Engineer: The target is a bacterial methylated-DNA--[protein]-cysteine S-methyltransferase, with this sequence: MDADTGTDTDTDTGTDTGTDAETDTGGRARFDTPLGQCGIAWSSKGLTRFDLPGHGEKRTEAARAGRPLEALGEEMQPSNAPAWVREAMELIRRHLGGNPQDLSVIPTDMDGISPFFRRVYEAARSIPAGETLSYAELAERAGSPKAFRAVGQAMAKNPLPVVVPCHRVLAAGGKLGGFSAPGGTTTKVRLLKLER

The starting minibinder is: MDVAEEIYEFLDKIEEEFERLGASKEIIEAVRKFKRYVKRQRGNKKLTQDDLINEYYDILGDLNEHDHWIINRKLGIRLENFMERAFRRLR

Predicted starting complex, target first:
Amino acid sequence: MDADTGTDTDTDTGTDTGTDAETDTGGRARFDTPLGQCGIAWSSKGLTRFDLPGHGEKRTEAARAGRPLEALGEEMQPSNAPAWVREAMELIRRHLGGNPQDLSVIPTDMDGISPFFRRVYEAARSIPAGETLSYAELAERAGSPKAFRAVGQAMAKNPLPVVVPCHRVLAAGGKLGGFSAPGGTTTKVRLLKLER
Amino acid sequence: MDVAEEIYEFLDKIEEEFERLGASKEIIEAVRKFKRYVKRQRGNKKLTQDDLINEYYDILGDLNEHDHWIINRKLGIRLENFMERAFRRLR
Repeated sequence: MDADTGTDTDTDTGTDTGTDAETDTGGRARFDTPLGQCGIAWSSKGLTRFDLPGHGEKRTEAARAGRPLEALGEEMQPSNAPAWVREAMELIRRHLGGNPQDLSVIPTDMDGISPFFRRVYEAARSIPAGETLSYAELAERAGSPKAFRAVGQAMAKNPLPVVVPCHRVLAAGGKLGGFSAPGGTTTKVRLLKLER
Repeated sequence: MDVAEEIYEFLDKIEEEFERLGASKEIIEAVRKFKRYVKRQRGNKKLTQDDLINEYYDILGDLNEHDHWIINRKLGIRLENFMERAFRRLR
């Protein structure tokens, strides 16, 4: 049993690149849903990433706000995940199967996400399944009513699609707008339909 | 008191730190691009919070968050926290 994970007396070499102190990176798992295999990552404070099927393809892999892949923790079998993560996976499975759930109850960890993006994501989480907002309405709800270009950036870099429901945010006039997850706007339409 | 002047001075320091830590050319150029925008805003009493938010994320929102975190997470957090305070000083 090696409880002493390196002393605090770390060397004075340039190894202090700011990736160490918070070794609680949680874990990662892949699990099956009606849309295919999804990825989920978490820390002790909440989910840090969610991936719809097809993530990892170069053309669809956009930069995401928050923790980089190296900081997401070790991959494990879904059955070995903490109980609250297994409950989150079940809620997501039901939701993606056409039985909408309140996914806002799932804790999220926004560490590494700018204060503005965090306000936008929290505002988006207030949109119930079956409802939508425009980018302008979301910007207003986030406290920055004219910052809809920046809101668009926040939506494009969403680390937790579905859980932060960026698919419920539409362009002016009810137009679909973009969607950064694999499958693009086809996936966005699918998500909106299953939530009705 | 001029928010744009304060941002410019802060970005000088941030640029120097990113350079010392070996940040990619893309990160450095984005910082420089935003510095040029901010320099043009010195004394601009019409600059609003949302204008600054839009421009900041437009210029730096194209950066790979991966590069930002890998090079120095604490420096990136400092930048984001400073900018959030700066946004709040404008209308």

Analyst: All the structures and binding outcomes discussed here come from computation, and none is a measurement.

Engineer: The first variant is N72K, in the binder's helix 4, where the asparagine has no stable contact with the target. How does it fare?

Analyst: It ranks about level with the starting design, so N72 stays. The lysine finds no lasting partner either. The binder shifts, gaining some contacts and losing others, such as binder I77 meeting target P115 while binder E80 leaves target S114. These exchanges appear to cancel out.

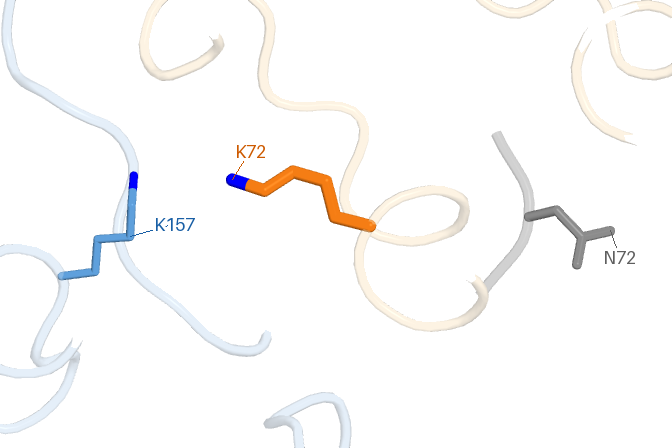
N72K near target K157, with the old binder laid onto the new pose, the old side chain in gray, the new one in orange and the target's residues in blue. Here and below, any dashes link polar atoms that lie close in one sampled model; the text counts only contacts that most of the models share.

Engineer: Further along helix 4, E80 rests against target S114. What does E80D do?

Analyst: Predicted affinity increases, and this becomes the best design so far. The aspartate still sits against S114, keeping the negative charge on a side chain one carbon shorter. It may fit this pose more comfortably, but no new contact accounts for the gain.

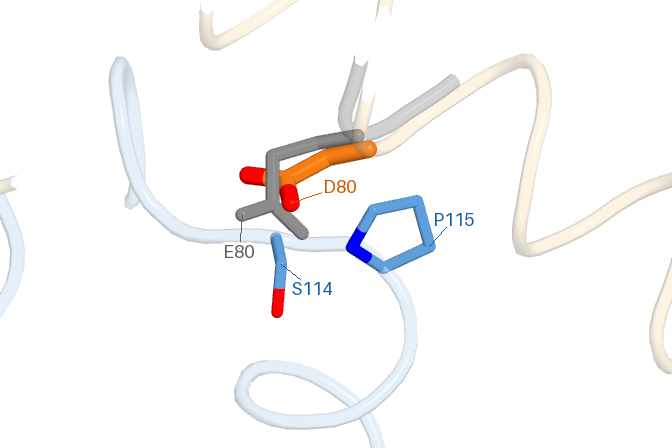
E80D with target S114 and P115.

Engineer: With D80 in place, what about H66E? That histidine, also in helix 4, has no regular partner on the target.

Analyst: The calculation favors it, and E66 is carried forward. The glutamate lies against P68 in a target loop, while a hydrogen bond from the backbone of binder G61 to target K157 disappears. The proline contact may help. So might a negative charge near a loop that carries target R64 and R67, although E66 forms no salt bridge with either.

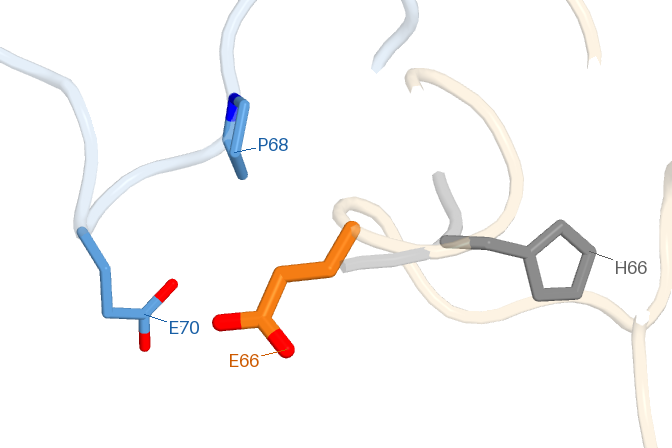
H66E with target P68 and E70, the old binder laid onto the new pose.

Engineer: L63 lies in the binder's loop before helix 4 and makes no consistent contact with the target. How does L63F compare?

Analyst: It is inferior by the score, so the leucine stays. The phenylalanine doesn't engage the target either, and binder W69 loses its contact with target G112. The bulkier ring may disturb how the loop positions helix 4.

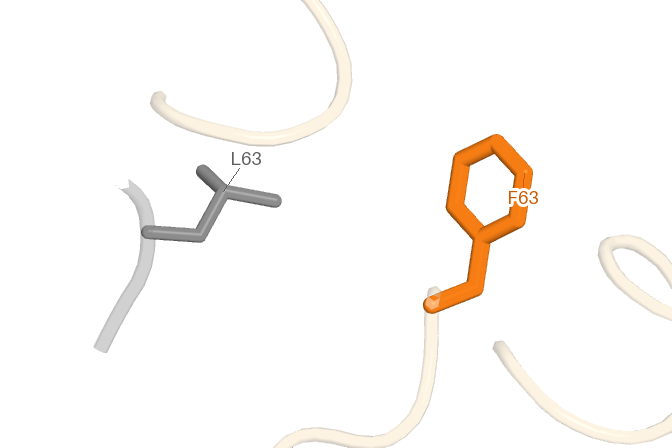
L63F, with the old binder laid onto the new pose and no target residue near enough to draw.

Engineer: And L63I, at that same position away from the target?

Analyst: That also ranks worse and is dropped. The isoleucine makes no stable target contact, and binder E66 comes away from target P68. Isoleucine is the same size as leucine but branches nearer the backbone, so bulk alone can't explain both results. I infer that leucine's particular shape helps support the neighboring interface.

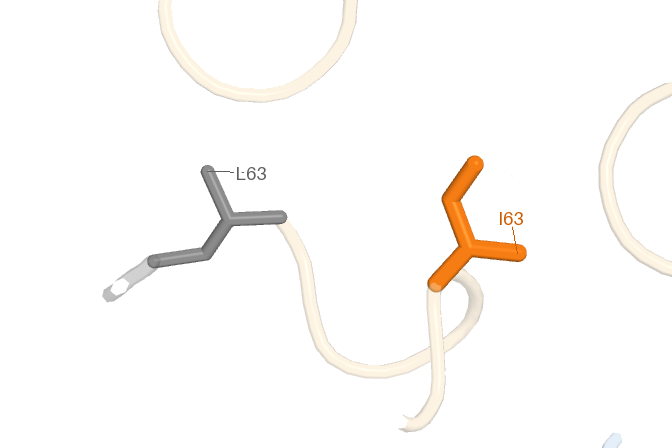
L63I, with the old binder laid onto the new pose and no target residue within drawing range.

Engineer: In the best design so far, which carries E66, D80 only grazes target P115. What happens with D80E, restoring the original residue?

Analyst: It is superior by the score, giving a new best design so far with E66 and E80. The glutamate nestles against target P115 and F116, hydrogen-bonds to the F116 backbone and forms a salt bridge with target R119. Binder I53 loses touch with target A147.

The extra carbon probably lets the carboxylate reach the start of this target helix, where exposed backbone NH groups and an arginine suit a negative charge. In the starting design, with H66, E80 lay against S114 instead and aspartate was preferred. The better length therefore seems to depend on how the rest of the binder sits.

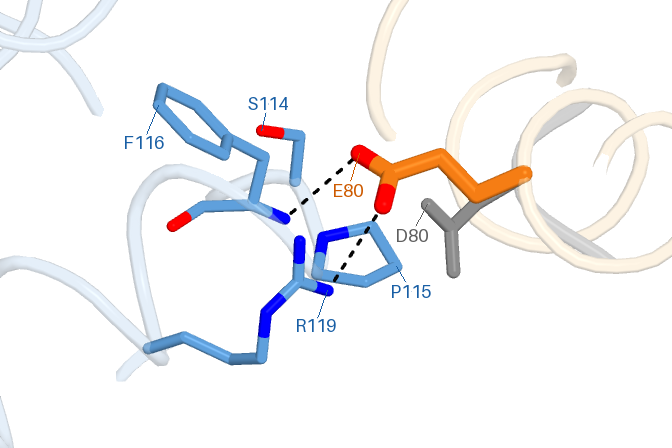
D80E with target S114, P115, F116 and R119.

Engineer: E66 now just brushes target P68. What is the prediction for E66A?

Analyst: Predicted affinity decreases sharply, and E66 is kept. The alanine does sit against P68, and some contacts appear elsewhere, including binder G61's hydrogen bond to target K157. But binder E65 loses its salt bridge with target R49 and its contact with target A63, and binder Y57 leaves target Q153.

Touching the proline is evidently not enough. Since glutamate outranks both histidine and alanine, its charge or its influence on the placement of E65 may matter more than its direct contact.

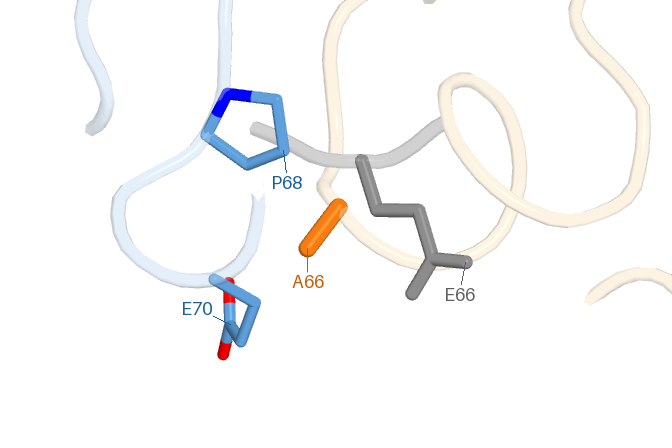
E66A with target P68 and E70.

Engineer: In helix 3, N54 hydrogen-bonds to the backbone of target K146, R149 and A150, and lies against A147 and R149. How does N54W rank?

Analyst: Far worse, so the asparagine remains. The variant has no reliable predicted pose, which leaves the tryptophan's contacts unknown. A small amide can both donate and accept hydrogen bonds where this target loop turns into a helix. A large indole probably can't fit there or reproduce that bonding.

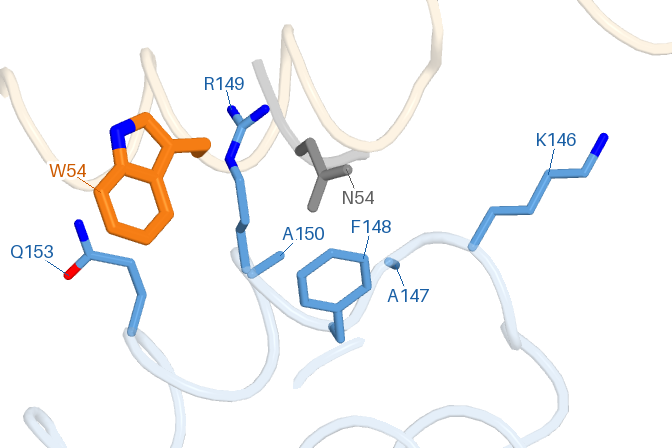
N54W with target K146, A147, F148, R149, A150 and Q153.

Engineer: Binder E65, in helix 4, pairs with target R49, lies against A63, R64 and P68, and hydrogen-bonds to the backbone of R64 and L69. What comes of E65Y?

Analyst: It is predicted to be highly damaging and isn't adopted. The tyrosine keeps the packing and hydrogen-bonds to R49 and the backbone of target R67. However, the salt bridge and the original backbone bonds are gone, and binder Y57 packs less closely at target S114. The site likely wants a compact carboxylate that can serve the arginine and the backbone together, which a neutral phenol does poorly.

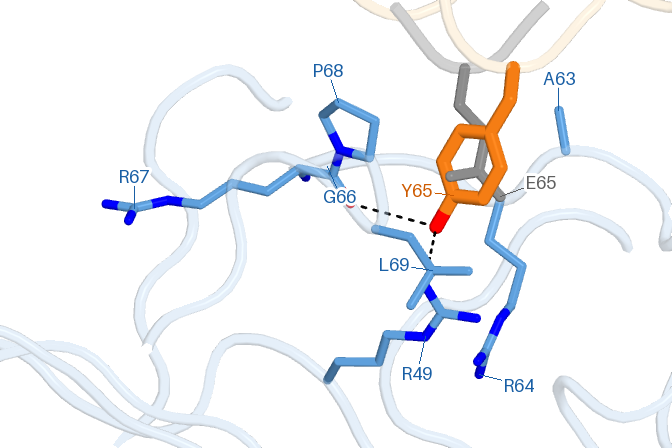
E65Y with target R49, A63, R64, G66, R67, P68 and L69.

Engineer: D58, in helix 3, forms a salt bridge with target R149. What if it becomes neutral, as D58N?

Analyst: The mutation is predicted to be tolerated, with no real gain, so D58 stays. The asparagine has no persistent target contact, and binder E55 loses its own salt bridge with R149 too. These ion pairs seem to add little, perhaps because water competes well for the charges.

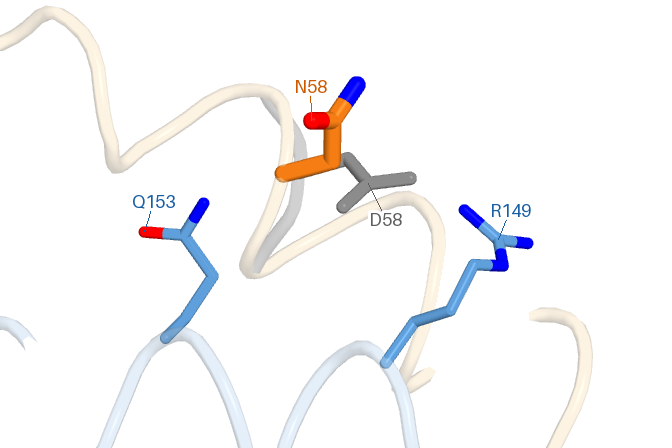
D58N with target R149 and Q153.

Engineer: Its neighbor Y57 hydrogen-bonds to target S114 and packs against S114, F116, F117, A150 and Q153. How does Y57A do?

Analyst: Predicted affinity is essentially unchanged, and the best design so far keeps Y57. The alanine touches only A150 and Q153. Meanwhile, binder D50 gains a hydrogen bond to target S144, and binder R73 settles against target D111. Those gains may compensate, but the contacts don't fully explain why losing the ring costs so little.

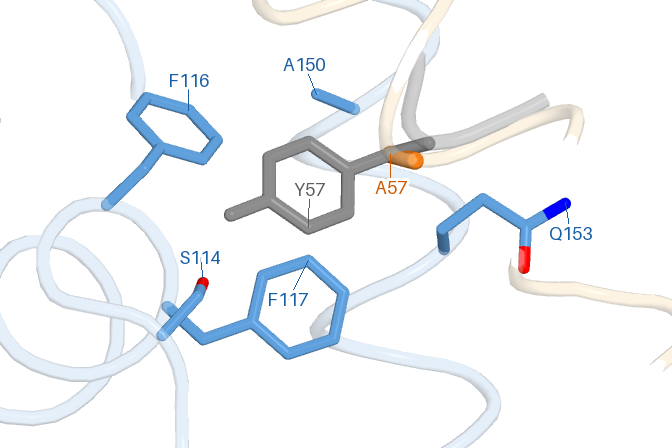
Y57A with target S114, F116, F117, A150 and Q153.

Engineer: Binder E80 has its packing against target P115 and F116, its backbone hydrogen bond and its salt bridge with R119. What about E80W?

Analyst: The calculation disfavors it, so glutamate stays. The tryptophan lies against P115, F116 and R119, but makes neither the hydrogen bond nor the salt bridge. Together with the aspartate result, this suggests that the current pose needs both a negative charge and enough reach to deliver it.

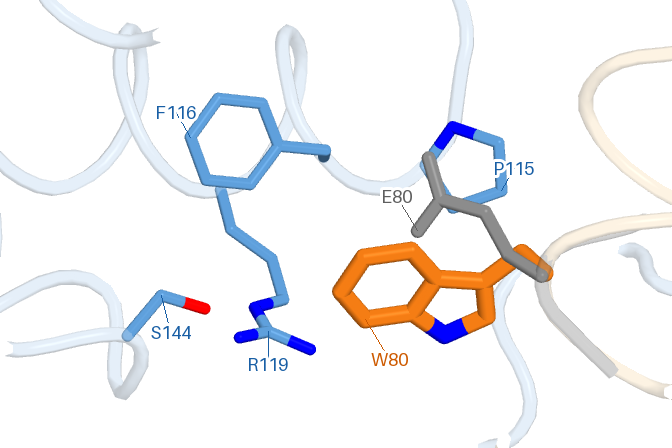
E80W with target P115, F116, R119 and S144, the old binder laid onto the new pose.

Engineer: W69, in helix 4, rests on target G66, R67, P68 and G112. What is the outcome for W69D?

Analyst: It is far inferior by the score, and W69 is retained. The aspartate hardly reaches R67. Binder D50 gains a hydrogen bond to target S144, but binder E65 and E55 lose their salt bridges with target R49 and R149, and binder Y57 loses packing on target S114.

Glycines and proline offer a surface that a broad, flat ring can cover. A short, charged side chain can't span those two target loops, and losing that support probably loosens the wider interface.

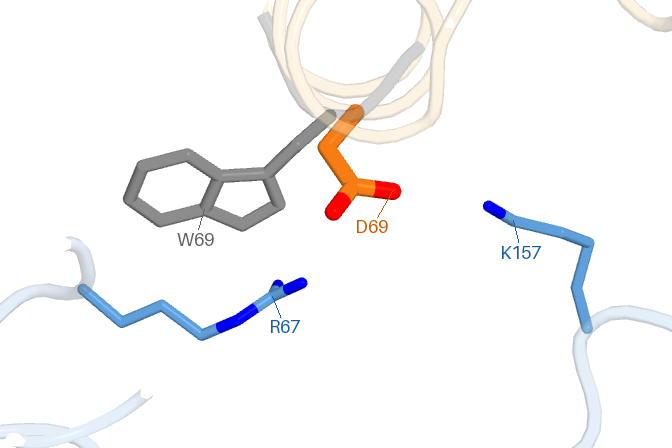
W69D with target R67 and K157, the old binder laid onto the new pose.

Engineer: Next to it, binder H68 touches target A65 and K157. How does H68M compare?

Analyst: The calculation has no clear preference, so H68 remains. The methionine keeps the K157 contact but not the one with A65, and the backbone of binder G61 regains its hydrogen bond to K157. The imidazole doesn't appear to be essential here.

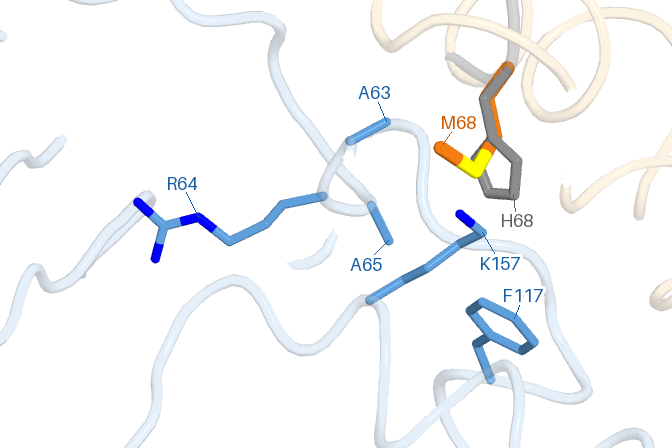
H68M with target A63, R64, A65, F117 and K157.

Engineer: N64, in the binder's loop just before helix 4, makes only glancing contact with target A63. What does N64L do?

Analyst: It ranks much worse and is set aside. The leucine has no stable target contact, and the binder shifts. Binder D62 gains a salt bridge with target K157 and binder E84 meets target P115, but E65 parts from target R49 and A63, and Y57 from target Q153. Asparagine often caps the start of a helix, which leucine can't do, so N64 may hold E65 in position.

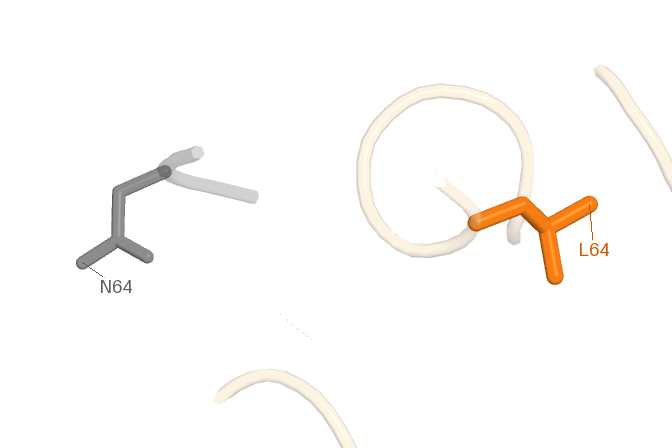
N64L, with the old binder laid onto the new pose and no target residue close enough to show.

Engineer: Which design is best overall?

Analyst: The one that came from D80E. Because position 80 returned to glutamate, it differs from the start only by H66E, yet it ranks far better and its interface is predicted with confidence. Its sequence is: MDVAEEIYEFLDKIEEEFERLGASKEIIEAVRKFKRYVKRQRGNKKLTQDDLINEYYDILGDLNEEDHWIINRKLGIRLENFMERAFRRLR

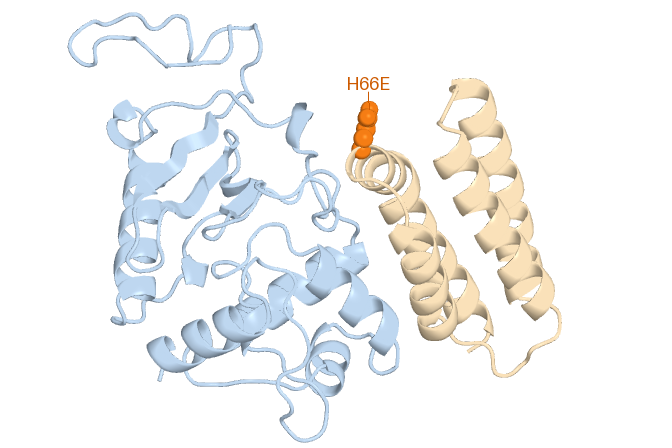
The whole final complex, with the target in pale blue, the binder in pale orange and the side chain that differs from the start as orange spheres.

Engineer: What does this target want from a binder?

Analyst: The predictions favor side chains matched to its exposed backbone and arginines. On the binder, that means a small amide at N54 for the backbone around target K146 to A150, a glutamate at E65 for target R49 and the nearby loop, and a glutamate at E80 for the target's F116 backbone and R119. They also favor a broad aromatic at W69, lying across target P68 and the neighboring glycines.

Binder L63, N64 and E66 are preferred despite little direct contact, probably because they help position those anchors. Binder Y57, D58, H68 and N72 look more forgiving, though only one substitution was tried at each. The calculation argues against replacing the polar anchors with large aromatics, swapping W69 for a short acid, trimming E66 to alanine or reshaping the loop before helix 4.